# Side-chain swaps in a nanobody against a GNAT family acetyltransferase

The target is an N-acetylglutamate synthase-like GNAT family acetyltransferase from Actinomycetes.

Target sequence: MGERLVLRRAAGTDVPAIQALVRAAYAPYVERIGREPAPMHADYPSAVLAGNAIVAQHEARIVGVLVCEPINGSLHIENVAVHPDAQGLGVGSALLAHAETLAVSLRLPEIRLYTNARMTENLAYYPRRGFTEVDRRVEDGFDRVFFVRRVEGPQ

Starting nanobody, numbered sequentially along the chain: QVQLQESGGGLVQPGGSLRLSCAASGFTFSDRIMSWVRQAPGEGREWVSSISSSGDTTYYADSVKGRFTIARDNVKNTLYLLMDSLKSDDTAVYYCARARPNGNRGSWGQGTQVTVSS

A model of the two together, with the target as the first chain:
Amino acid sequence: MGERLVLRRAAGTDVPAIQALVRAAYAPYVERIGREPAPMHADYPSAVLAGNAIVAQHEARIVGVLVCEPINGSLHIENVAVHPDAQGLGVGSALLAHAETLAVSLRLPEIRLYTNARMTENLAYYPRRGFTEVDRRVEDGFDRVFFVRRVEGPQ
Amino acid sequence: QVQLQESGGGLVQPGGSLRLSCAASGFTFSDRIMSWVRQAPGEGREWVSSISSSGDTTYYADSVKGRFTIARDNVKNTLYLLMDSLKSDDTAVYYCARARPNGNRGSWGQGTQVTVSS
Repeated sequence: MGERLVLRRAAGTDVPAIQALVRAAYAPYVERIGREPAPMHADYPSAVLAGNAIVAQHEARIVGVLVCEPINGSLHIENVAVHPDAQGLGVGSALLAHAETLAVSLRLPEIRLYTNARMTENLAYYPRRGFTEVDRRVEDGFDRVFFVRRVEGPQ
Repeated sequence: QVQLQESGGGLVQPGGSLRLSCAASGFTFSDRIMSWVRQAPGEGREWVSSISSSGDTTYYADSVKGRFTIARDNVKNTLYLLMDSLKSDDTAVYYCARARPNGNRGSWGQGTQVTVSS
């Protein structure tokens, strides 16, 4: 009878909630980075229209979003965001587990993502989730750190 | 090869209007969700507007809602952005993009400069 997370494909009616969630999740980083992080300005409506967005719902509220798509033989996580009010509910882990399930079903051997170098919490978080740093570079004026994780399917 | 060519930018006074165009080739334009994004000096790219493949559904960033109109012509393979009530904050290079499923960091055209200055 505990609180239950429901993961589902986002619908067009979820777009305002997704945009609000992303702004809340990234707002604490604006001062640290010196400008609004790229996810606060990303095209969530198109991700939803294309079927590339998964929302995590808790008690009828959207508390997380995963945007990902296959690119060049890997599953790319374009965004994963958790509402600050839902920290500690396992939302991030549930979204990453979904990404792994999707990669297995699509027979993709890797999951790839990047994060801003000043989001130091993420730089510690992703290695604990089995990601390995593979590159750092400046893109679009952002200092980005790139991670990859292998996907091992059942035998 | 996929090509996206933006045009119609220029220098305009605050409160003015511009119409941007994007000529598309090398893919089935009518099957793709299309977007406008912009990049101001020293900033990352910011999503502006998106339009469904049919043109029936449109979305706008809060910063441009009510001032900008996205449109498409699936016969001429052309995407448009009608910009009214321009402000200095709208100064940027504007890019046409195929929306996310095949879009990545390098899937934009060369862009067209819009400068709003008194």

All structures and outcomes here are computational predictions, not measurements.

1. Upon the swap Y59→W in CDR2, the complex is predicted to form far less readily than with the starting nanobody, which remains the reference. The original tyrosine rests against target V15, P45 and L49, whereas the tryptophan design cannot be placed reliably. This nonpolar patch may suit a single ring better than the bulkier indole.

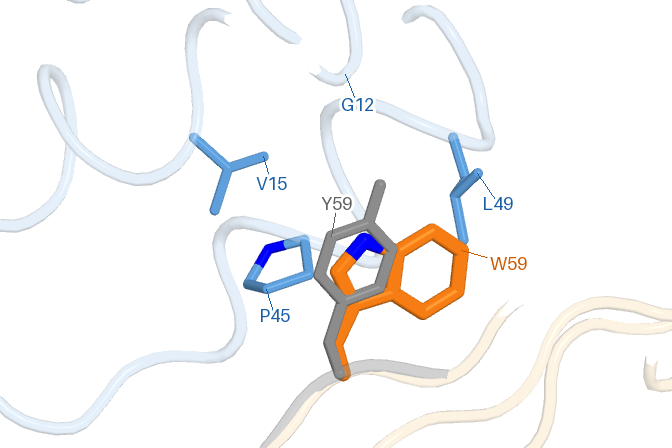
Y59→W laid onto the reference pose near target V15, P45 and L49, with the old side chain gray, the new one orange and target residues blue. These views use one predicted model apiece and draw its polar contacts as dashes; some don't hold up in repeat predictions, and the text doesn't count them.

2. Once R105→Y is made in CDR3, the modelled interaction with the target is undermined. The arginine has no consistent partner in the reference, and the tyrosine design has an uncertain binding position, so the contacts do not explain the loss.

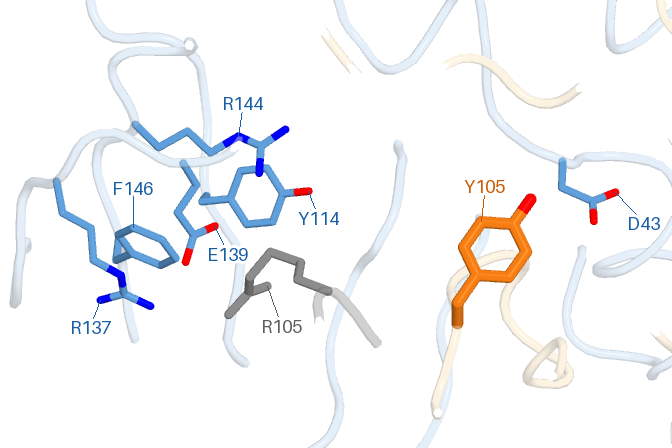
R105→Y laid onto the reference pose, near target Y114, R137, E139 and R144.

3. After R105→S, the binder is expected to lose affinity relative to the reference. This design also lacks a dependable placement. Since a small polar residue and a large aromatic one both fall short, arginine's charge or reach may matter, although no contact in this reference shows how.

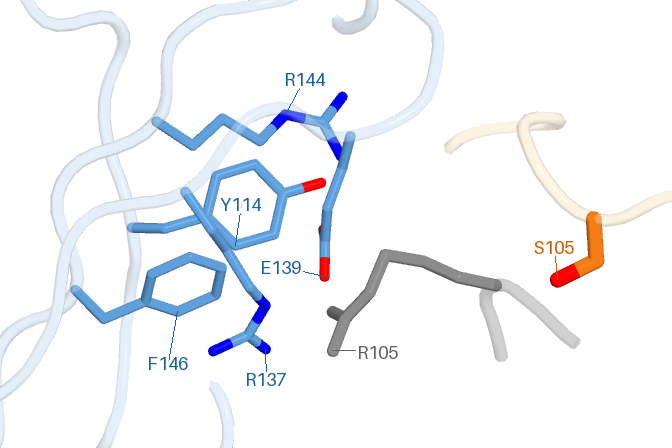
R105→S with target Y114, R137, E139, R144 and F146.

4. G103→L in CDR3 is a predicted gain for binding. Glycine only grazes target E69, while leucine settles against target A42. Its neighbours engage too: binder N102 and N104 hydrogen-bond to target Y114, and binder R105 meets target I71. Leucine adds nonpolar surface and restricts the backbone more than glycine does, which may help seat the whole loop. This design becomes the reference.

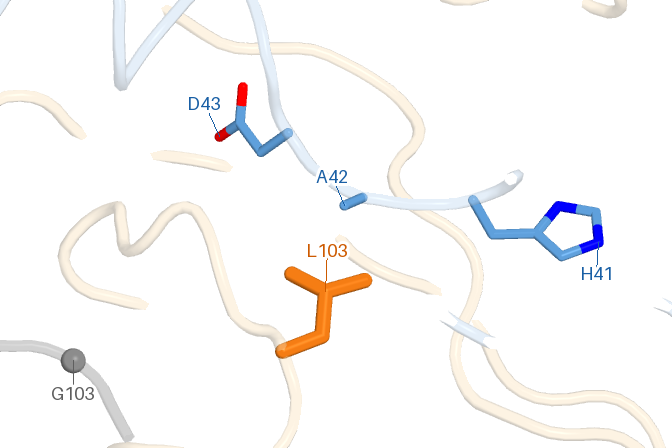
G103→L near target H41, A42 and D43, with the earlier binder laid onto the new pose.

5. The sequence containing T57→S in CDR2 is predicted to bind more tightly. Both threonine and serine merely brush target L49, but nearby binder S52 now sits against that leucine. Dropping a methyl group while keeping the hydroxyl may let CDR2 settle closer. The swap joins G103→L in the reference.

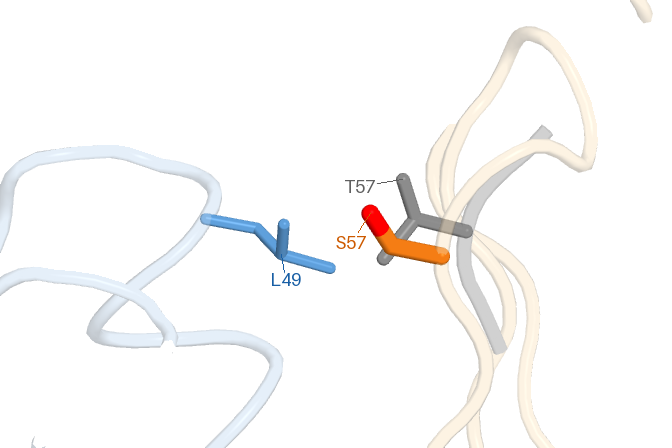
T57→S beside target L49.

6. The binding prediction for R105→Q is a loss. In the current reference, the arginine lies against target I71 and E78, hydrogen-bonds to H76 and forms a salt bridge with E78. Glutamine, shorter and neutral, keeps only a glancing contact with I71. Binder P101 picks up target E69 and E78 but loses its backbone hydrogen bond to target D43, and binder S52 leaves target L49. Polarity alone seems a poor substitute for arginine.

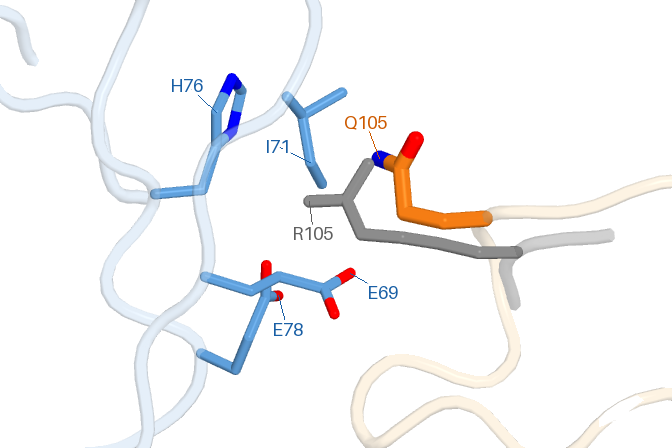
R105→Q with target E69, I71, H76 and E78.

7. Upon N102→L in CDR3, the complex is expected to form far less readily. The asparagine hydrogen-bonds to target E78 and Y114. Leucine touches target I71 and E78, but its side chain cannot make those bonds. Binder R105 also loses target I71, and binder S52 loses target L49, although binder S35 gains a hydrogen bond to target D43. Covering a carboxylate with hydrocarbon while removing its polar partner is probably costly.

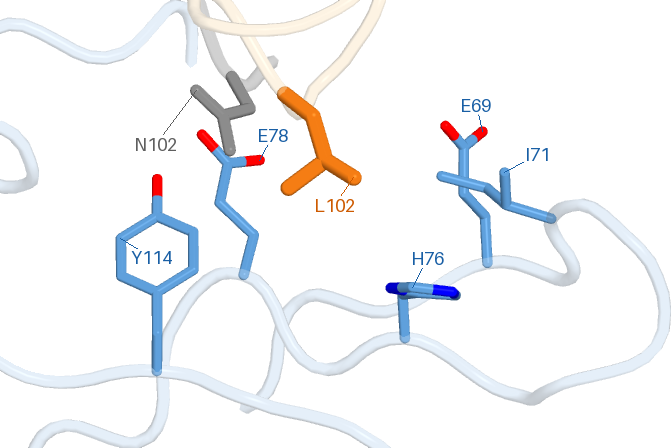
N102→L with target I71, H76, E78 and Y114.

8. Once S52→W is made in CDR2, the predicted interaction is severely weakened. Serine fits against target L49, while the tryptophan design yields no trustworthy arrangement. A large nonpolar ring can be a good partner for leucine, but here there may be too little room for it.

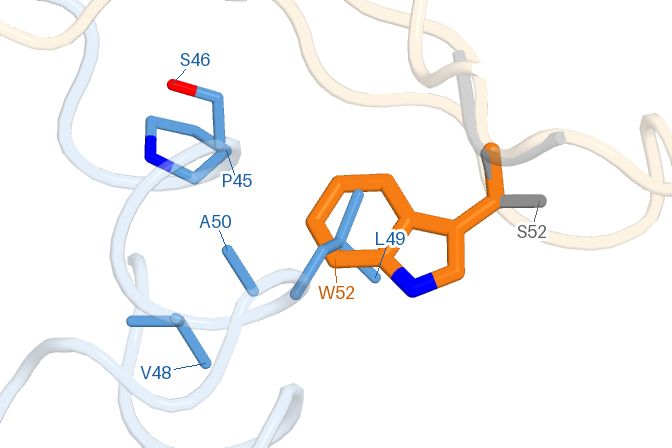
S52→W laid onto the reference pose, near target P45, S46, V48, L49 and A50.

9. After R105→T, the binder shows a computed loss in affinity. Threonine makes no lasting contact, giving up arginine's interactions with target I71, H76 and E78, presumably because it is short and uncharged. Binder N104 gains a hydrogen bond to target R144, but binder S52 parts from target L49 and the backbone bond between binder P101 and target D43 disappears.

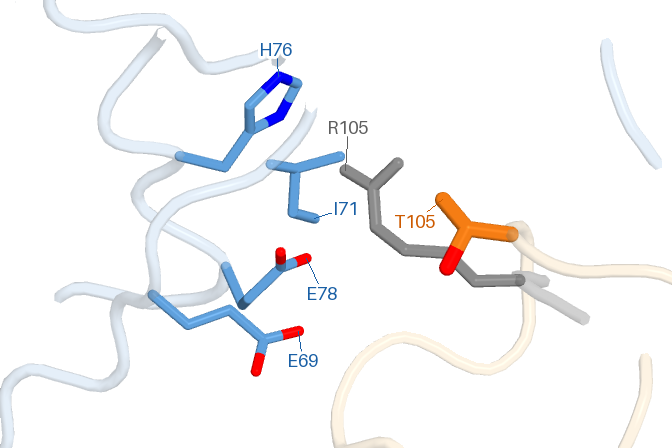
R105→T with target E69, I71, H76 and E78.

10. I33→L in CDR1 is a large predicted loss for binding. Isoleucine spans S46, L49 and A50 on a target helix, and leucine no longer reaches A50. Binder G42 and R105 add contacts with target R35 and H76, respectively. However, the binder loses S52's contact with target L49, R100's salt bridge to target E69 and P101's backbone bond to target D43. The two side chains are isomers, so the position of the branch appears to matter.

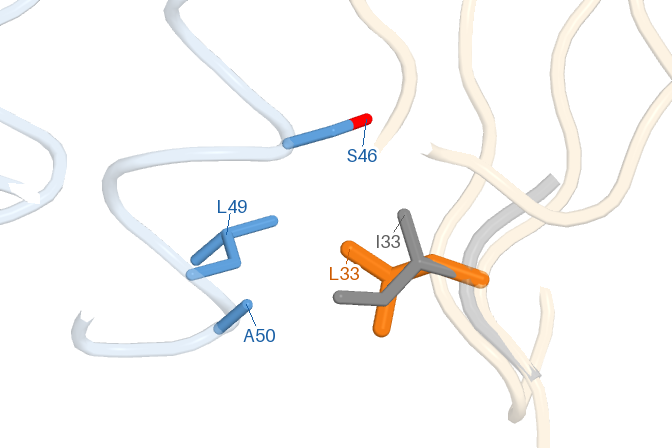
I33→L with target S46, L49 and A50.

11. The sequence containing S52→K is predicted to bind more loosely. Lysine still meets target L49, but binder I33 loses target A50, binder Y59 loses target V15, and binder R100 loses its salt bridge. New contacts from binder S35, G42 and P101 apparently do not compensate. The longer side chain may fit only by shifting its surroundings.

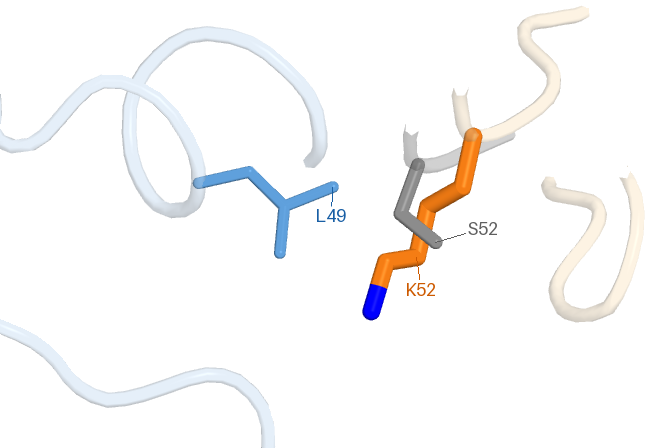
S52→K beside target L49.

12. The binding prediction for S52→M is a large loss. Serine's contact with target L49 gives way to a complex too uncertain to interpret. Aromatic, charged and flexible nonpolar replacements all fare worse than serine, which suggests that size is their shared problem.

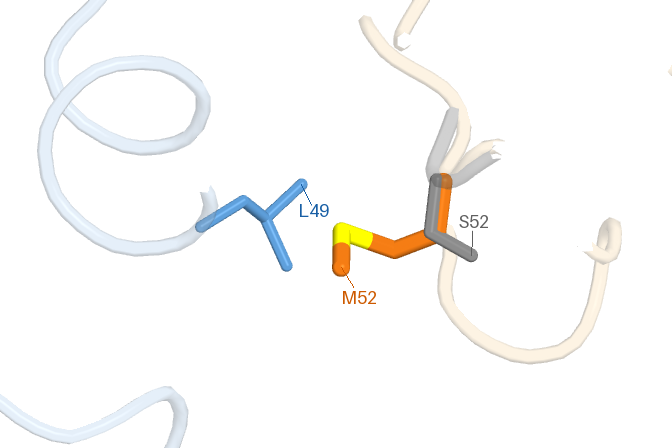
S52→M laid onto the reference pose beside target L49.

13. Upon R105→K, the modelled complex forms less readily. Lysine keeps the positive charge, yet holds none of arginine's contacts with target I71, H76 and E78. Together with the tyrosine, serine, glutamine and threonine designs, this suggests a need for arginine's longer reach and its flat, hydrogen-bonding guanidinium group.

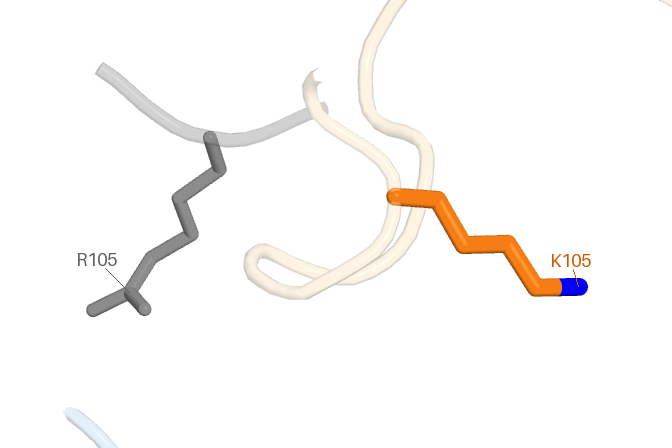
R105→K with the earlier binder laid onto the new pose and no target residue near enough to draw.

14. Once N104→Y is made in CDR3, the predicted interaction is strengthened. Asparagine only skims target Y114, D140 and R144, whereas tyrosine lies against target A38, D140 and F142. Its broad ring probably covers nonpolar surface on the alanine and phenylalanine that the small amide leaves unused. This swap is carried into the reference.

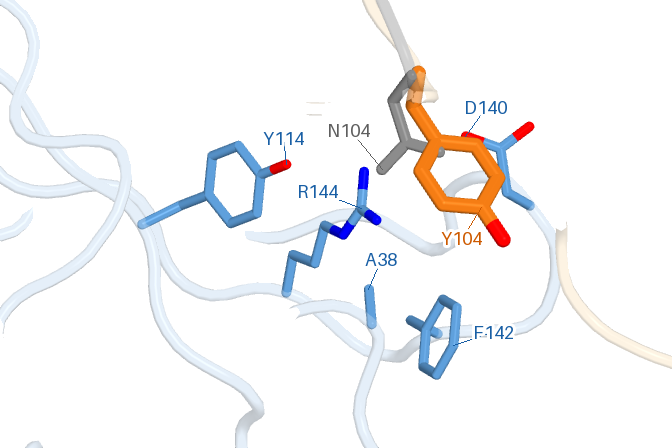
N104→Y with target A38, Y114, D140, F142 and R144.

15. After L103→V, the binder is expected to show a large drop in affinity. Leucine reaches target A42, but valine finds no stable partner. Binder P101 loses its backbone bond to target D43 and its contacts with target A47 and V67. Meanwhile, binder R100 moves against target S46 and A47, and binder S35 bonds to target D43. Like glycine, valine may be too short, and its branching near the backbone may also reshape the loop.

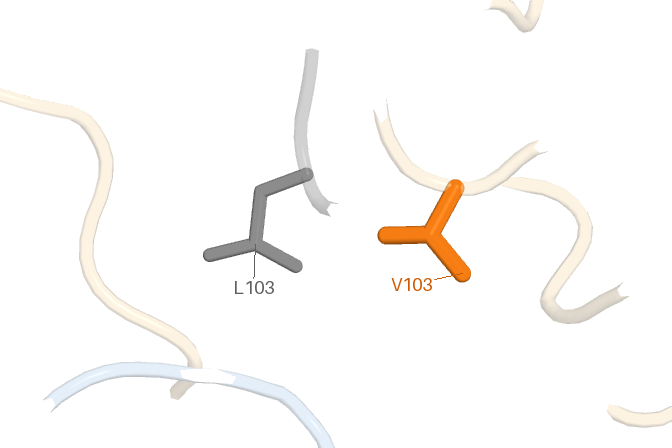
L103→V with the earlier binder laid onto the new pose and no target residue within drawing range.

16. R100→N in CDR3 is a large predicted loss for binding. Arginine forms a salt bridge with target E69, while the shorter, neutral asparagine makes only faint contact with target D43 and E69. Binder P101 also loses its backbone bond to target D43, and binder R105 sits less snugly against target E78. The salt bridge may therefore help position the rest of CDR3.

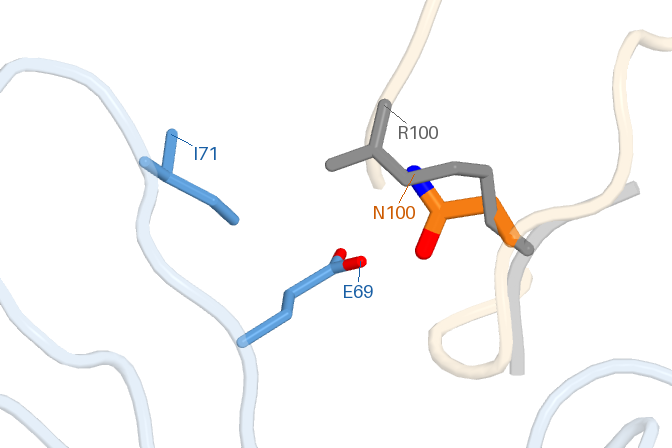
R100→N with target E69 and I71.

The best design overall carries T57→S/G103→L/N104→Y and is predicted to bind far better than the starting nanobody, with a confidently modelled interface.

Its sequence: QVQLQESGGGLVQPGGSLRLSCAASGFTFSDRIMSWVRQAPGEGREWVSSISSSGDSTYYADSVKGRFTIARDNVKNTLYLLMDSLKSDDTAVYYCARARPNLYRGSWGQGTQVTVSS

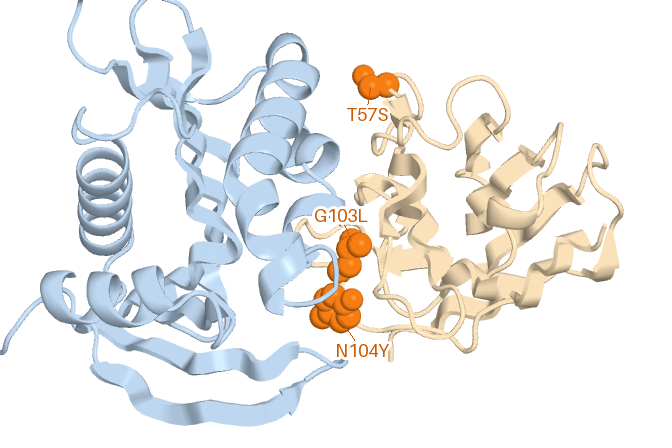
The whole final complex, with the target pale blue, the binder pale orange and the side chains of T57→S/G103→L/N104→Y as orange spheres.

Against this target, the predictions favor a CDR3 that combines specific polar partners with well-fitted bulk. Binder R100 and R105 pair with target E69 and E78, respectively, and binder N102 hydrogen-bonds to target E78 and Y114. Leucine at binder position 103 reaches target A42, and tyrosine at 104 covers target A38, D140 and F142. Binder P101 rests against target A47 and V67 and makes a backbone bond to target D43 that several poorer designs lose.

Outside CDR3, the favored binder gathers around target L49, with isoleucine at 33, tyrosine at 59 and small serines at 52 and 57. Binder W47 contacts target H41, A42, D43 and P45, and binder S50 hydrogen-bonds to target D43 and S46, though neither position is varied here.

The predictions argue against adding bulk at binder position 52 or 59, trading the amide at 102 for hydrocarbon, shortening 103, or replacing the arginine at 100 or 105. They also disfavor swaps as conservative as I33→L, L103→V and R105→K, suggesting that this surface needs a matching side-chain shape as well as matching chemistry.